# Tuning a nanobody against the G domain of Era

The target was the Era-type G domain of the GTPase Era from Leifsonia xyli subsp. xyli.

Target sequence: RAGFVSFVGRPNVGKSTLTNALVGEKIAITSSKPQTTRRAIRGIMHRREGQLILVDTPGVHRPRTLLGERLNTLVESTLGDVDVIGFCVPADERIGPGDRFINERLDDYPRAKKVAIVTKIDSARKTQVAEQLLAVSALREWEAIVPVSAVNSIQLDTLTTELMRLLPV

Starting nanobody, numbered sequentially along the chain: QVQLQESGGGLVQPGGSLRLSCAASGFTFGDDDLSWVRQAPGEGREWVSTIDDDDGKTYYADSVKGRFTIARDNVKNTLYLLMDSLKSDDTAVYYCARYRRRGGPRMYWGQGTQVTVSS

All structures and binding outcomes here were predicted by computer, and none was measured.

## CDR3 at the target's strand, CDR2 at its helix

Trial 1 changed P to W at position 105, in the binder's CDR3. The proline lay against target T158 and E162, and its backbone formed a hydrogen bond with the backbone of I145, in a target strand. The binder bearing this mutation was predicted to underperform the starting design, which remained the template, the best design so far and the basis for the next mutation. The variant could not be placed on the target with confidence. Tryptophan may have been too bulky for a spot where two backbones met, or the loop may have needed proline's stiffness.

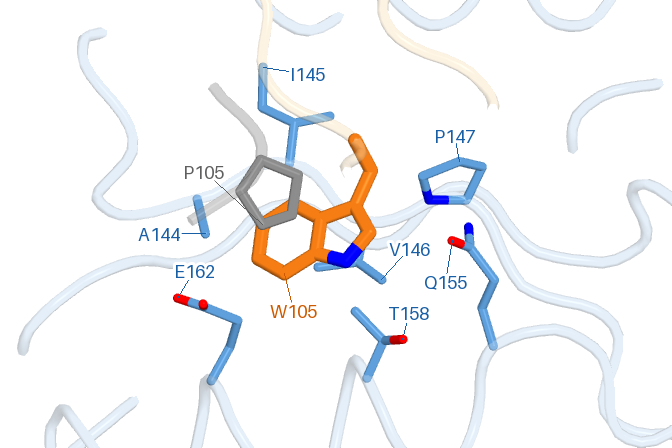
P to W at position 105 near target I145, T158 and E162, with the old side chain in gray, the new one in orange and target residues in blue. The close-ups each come from a single predicted structure, whose polar contacts are dashed; the description keeps to bonds found in a majority of the models.

Trial 2 changed T to I at position 50, in CDR2, where the threonine only grazed A130 and L134 on a target helix. In the prediction, this variant seemed to bind about as strongly as the template, and it was not kept. Isoleucine packed against both helix residues, but contacts shifted elsewhere, and binder W47 lost its packing on target E131. The gains and losses may have cancelled.

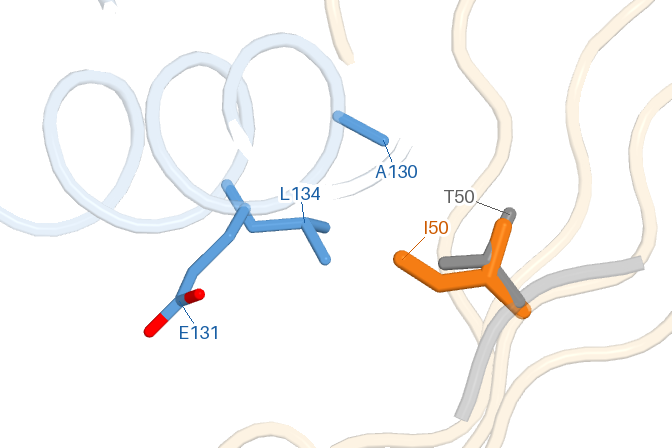
T to I at position 50, with target A130, E131 and L134.

Trial 3 changed G to P at position 104, a CDR3 residue in faint contact with target E162. Carrying this mutation, the binder formed a predicted interaction far stronger than the template's, and it became the new template. The proline rested against target R165, while binder W47 and R106 gained packing on target T127 and E143, respectively. Glycine allows many backbone shapes and proline very few, so the mutation plausibly held the loop closer to its bound shape.

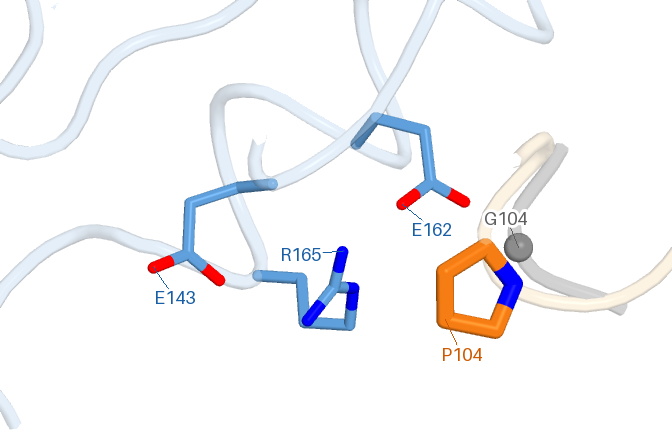
G to P at position 104, with target E143, E162 and R165.

Trial 4 changed P to H at position 105, where the proline still bonded to the backbone of target I145 and leaned on target E162. The binder bearing histidine was predicted to underperform the template by a wide margin and was set aside. As with tryptophan, no reliable bound arrangement emerged. Both replacements were larger than proline and freed its backbone, so either size or flexibility could have been responsible.

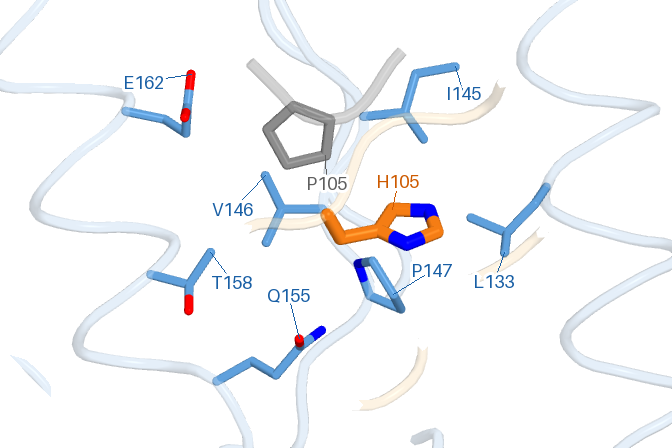
P to H at position 105, with target I145, P147, T158 and E162.

Trial 5 changed Y to M at position 99, also in CDR3. The tyrosine spanned two parts of the target, packing on L133 in the helix and hydrogen bonding to the backbone of I145 in the strand. The modelled variant seemed to bind far less strongly than the template, so tyrosine stayed. The variant's position on the target was too uncertain for its contacts to be trusted. Methionine is hydrophobic but has neither a flat ring nor a hydroxyl, and it probably could not bridge helix and strand in the same way.

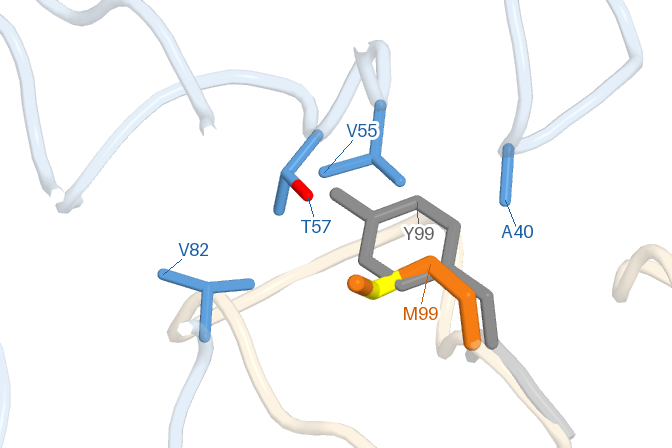
Y to M at position 99, with the old binder overlaid on the new pose and target A40, V55, T57 and V82 drawn.

Trial 6 changed G to P at position 103, where the glycine just brushed target E162. With this mutation, the binder formed a computed interaction stronger than the template's and took over as the template. The proline made no more contact than the glycine had. Nearby, binder P105 gained packing on target A144, and binder P104 lost its contact with target R165. The benefit therefore probably came from a less flexible loop, and the R165 contact appeared dispensable.

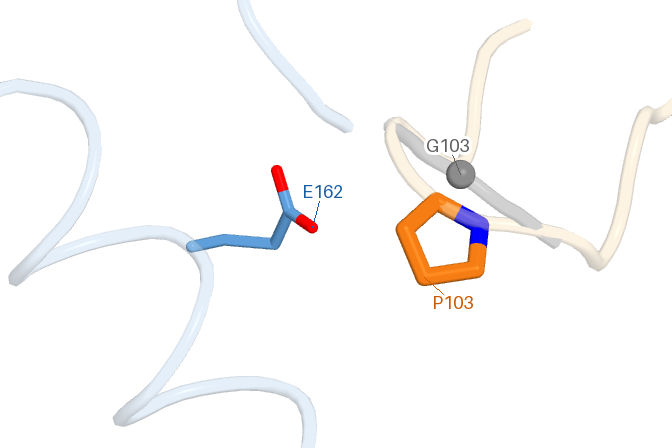
G to P at position 103, with target E162.

## The helix face and the loops around it

Trial 7 changed T to I at position 50 again, now on the template with both added prolines, where the threonine lightly touched target A130. The binder bearing isoleucine was predicted to perform like the template, which stayed in place. The new side chain again packed on target A130 and L134, but binder W47 lost its packing on target T127 and L134. A salt bridge to target K126 also passed from binder D52 to D54. Once more, the extra hydrophobic surface seemed only to trade some contacts for others.

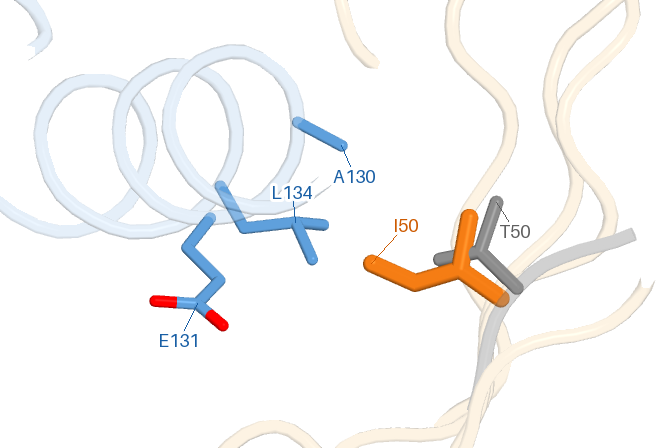
T to I at position 50, beside target A130, E131 and L134.

Trial 8 changed A to V at position 97, at the base of CDR3, where the alanine only just reached target L134. This variant was predicted to bind far less strongly than the template and was dropped. Valine did pack on L134, but binder M107 lost its contact with target L133 and picked up target I145. The branched side chain may have crowded a region that its neighbors already filled, although the contacts alone did not explain so large a decline.

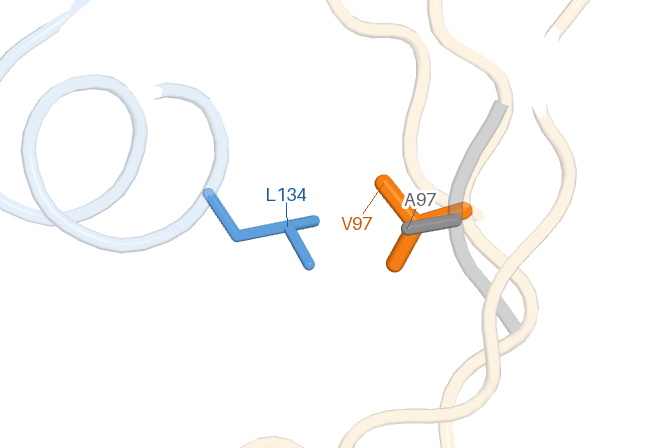
A to V at position 97, with target L134.

Trial 9 changed P to K at position 103, where the proline had only marginal contact with target E162. Carrying lysine, the binder formed a predicted interaction that matched the template's, and proline was retained. The lysine found no lasting partner, despite the opposite charge on E162. This suggested that the earlier gain here owed more to replacing the very flexible glycine than to the proline ring itself.

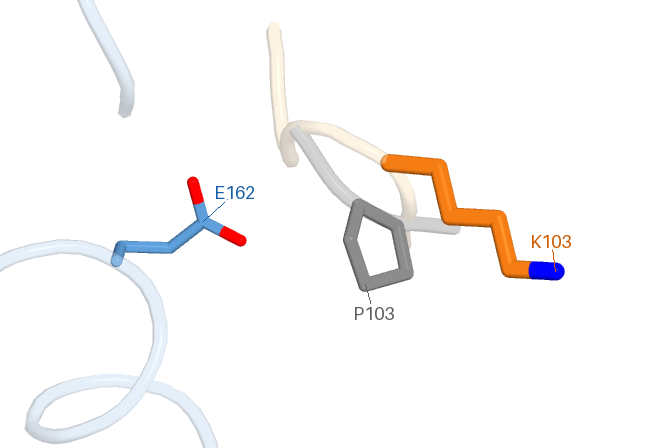
P to K at position 103, with target E162.

Trial 10 changed M to V at position 107, in CDR3. The methionine lay across L133, L134 and S137 on the target helix. The binder bearing valine performed like the template in the prediction, and the mutation was not carried forward. Valine kept target L134 and S137 and exchanged L133 for I145, while binder S35, V37 and W47 all lost their packing on L134. The shorter side chain apparently allowed a different fit, with the strand contact perhaps offsetting looser helix packing.

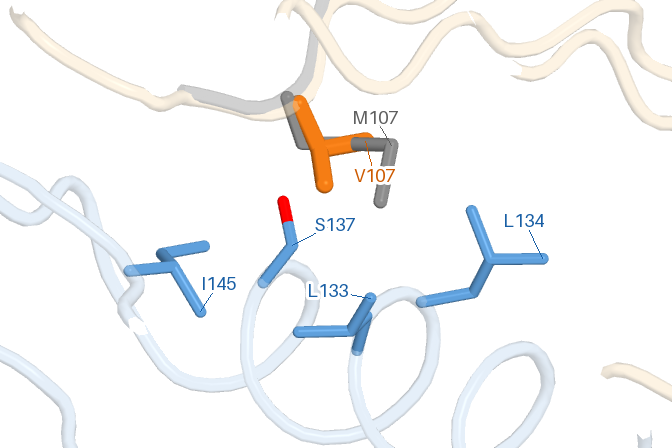
M to V at position 107, with target L133, L134, S137 and I145.

Trial 11 changed Y to W at position 59, a CDR2 residue that rested on target T127. In the modelled complex, the variant seemed to bind about as strongly as the template, so the template was unchanged. Tryptophan covered the same threonine, binder W47 lost its own contact there, and binder D54 gained a salt bridge to target K126. Either aromatic ring appeared sufficient for this patch.

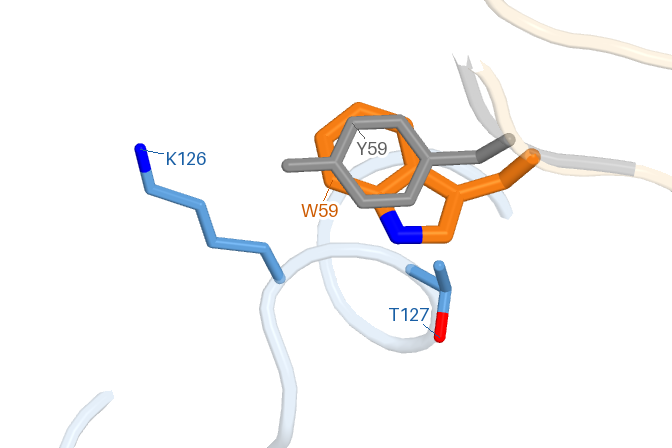
Y to W at position 59, with target K126 and T127.

Trial 12 changed D to G at position 53, a CDR2 residue with no consistent target contact. Carrying glycine, the binder formed a predicted interaction stronger than the template's and became the new template. Glycine made no consistent contact either, but binder R101 no longer sat close to the similarly positive target K126. That pairing had also vanished in trials 8, 9 and 11 without a gain, so relief of repulsion was at best a partial explanation. Glycine may have let CDR2 turn more comfortably, or removing a negative charge from this acidic loop may have helped.

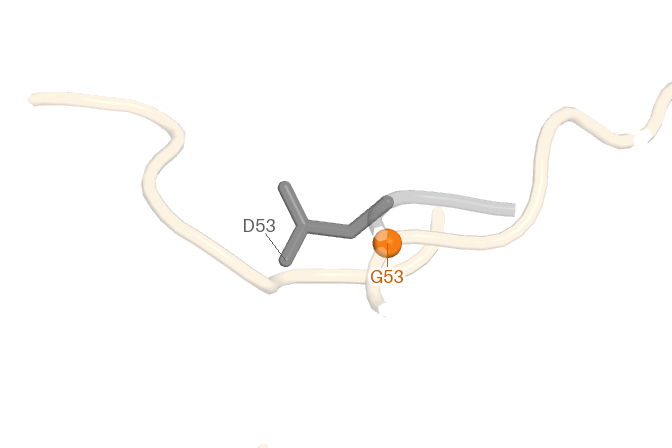
D to G at position 53, with no target residue near enough to be drawn.

## CDR3 along the strand and its adjoining loop

Trial 13 changed Y to F at position 99, where the tyrosine packed on target L133 and hydrogen bonded to the backbone of target I145. The binder bearing phenylalanine was predicted to underperform the template and was not kept. The ring still met L133, but the hydrogen bond disappeared with the hydroxyl. Binder R106 also gave up its salt bridge and backbone hydrogen bond with target E143 for a salt bridge with target E141. Together with the methionine result, this suggested that the hydroxyl mattered and that hydrophobic packing alone was not enough.

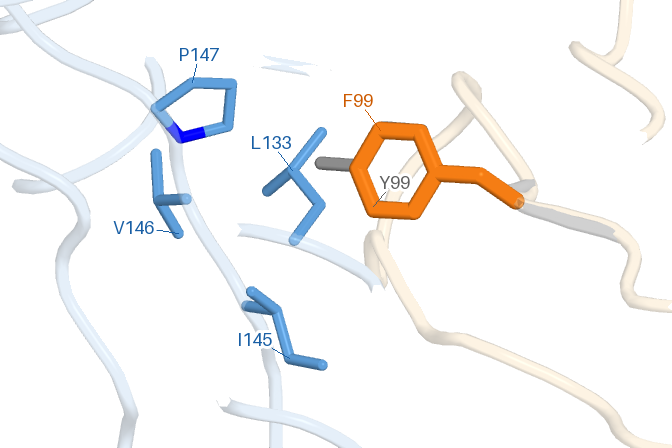
Y to F at position 99, with target L133, I145, V146 and P147.

Trial 14 changed P to R at position 103, where the proline still skimmed target E162. The variant was predicted to bind about as strongly as the template, so proline stayed. Like lysine, arginine made no stable target contact, which fitted the idea that several residues other than glycine could serve here. Binder R106 again switched from target E143 to E141, this time at no apparent cost. That made the missing hydroxyl the likelier cause of the decline in trial 13.

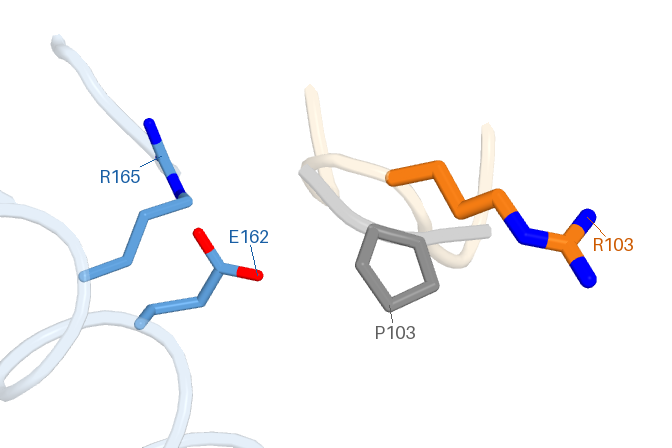
P to R at position 103, with target E162 and R165.

Trial 15 changed R to Y at position 106. The arginine packed against E143 in a target loop, formed a salt bridge with its side chain and hydrogen bonded to its backbone. Carrying tyrosine, the binder formed a computed interaction weaker than the template's, and arginine was retained. Tyrosine lay along target W142, E143 and A144, with hydrogen bonds to target E141 and the backbone of W142. Elsewhere, binder D55 lost a salt bridge to target K126, and binder P105 lost its packing on A144. This acidic loop probably favored a positive partner over a neutral ring, even one that made extensive contact.

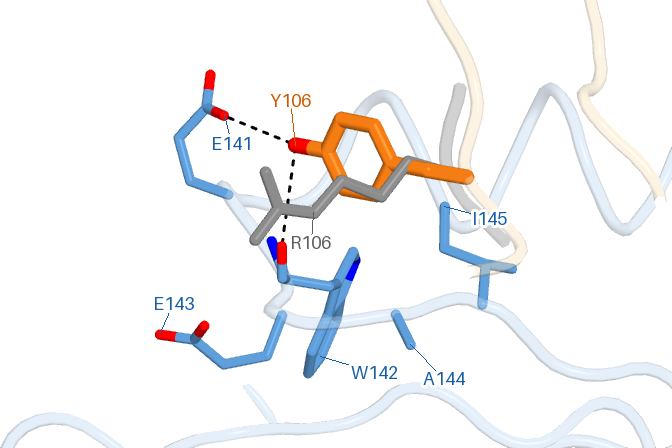
R to Y at position 106, with target E141, W142, E143 and A144.

Trial 16 changed M to V at position 107, this time on the template containing G53. The methionine again lay across target L133, L134 and S137. The binder bearing valine was predicted to underperform the template slightly, so methionine stayed. As before, valine traded L133 for target I145, and binder S35, V37 and W47 lost their packing on L134. Binder R106 now also approached the positive target R165, and that repulsion may have tipped an even exchange into a small loss.

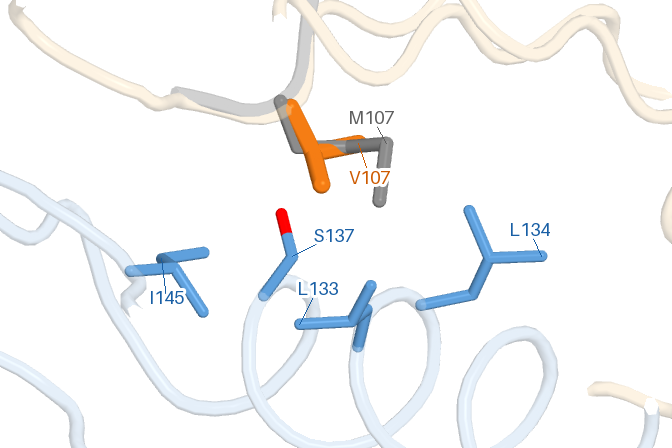
M to V at position 107, beside target L133, L134, S137 and I145.

## The whole interface

The best design overall was the template from trial 12. It combined G to P at position 104, G to P at position 103 and D to G at position 53, and it was predicted to bind far more strongly than the starting nanobody, with a confidently modelled interface.

Final sequence: QVQLQESGGGLVQPGGSLRLSCAASGFTFGDDDLSWVRQAPGEGREWVSTIDGDDGKTYYADSVKGRFTIARDNVKNTLYLLMDSLKSDDTAVYYCARYRRRPPPRMYWGQGTQVTVSS

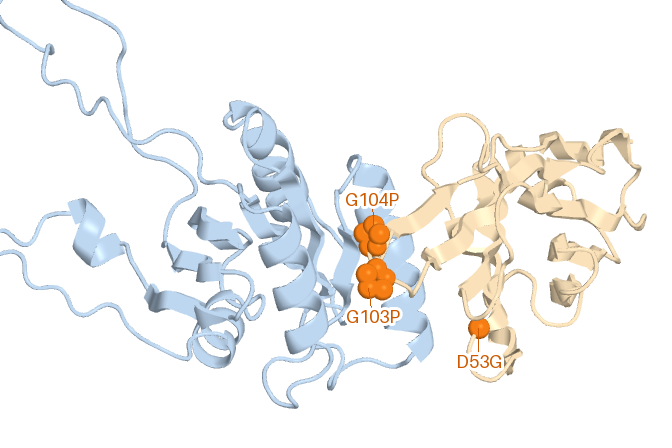
The whole final complex, with the target in pale blue, the binder in pale orange and the side chains that differ from the start as orange spheres.

The predictions favored a binder that held both the target's helix and its neighboring strand. On the helix, binder S35, V37, W47, M107 and W109 surrounded target L134 with a mostly hydrophobic surface. Adding bulk there did not pay: isoleucine at position 50 brought no gain, and position 97 fared far better with alanine than with valine. Methionine had at most a slight edge over valine at position 107. Toward the start of the helix, binder D52 and D55 paired with target K126, and either tyrosine or tryptophan at position 59 covered target T127.

At the strand, the predictions favored tyrosine at position 99 and proline at position 105, both hydrogen bonded to the backbone of target I145, along with a positive arginine at position 106 facing target E141 and E143. The mutations to avoid were those that removed the hydroxyl at 99, put a large aromatic side chain at 105 or swapped the charge at 106 for a ring.

Behind these contacts, the predictions favored residues that probably shaped the binder's loops: proline at position 104, proline, lysine or arginine in place of glycine at position 103, and glycine in place of aspartate at position 53. Every predicted improvement came from a position that began with little or no target contact, while the residues carrying the interface were best left as they were.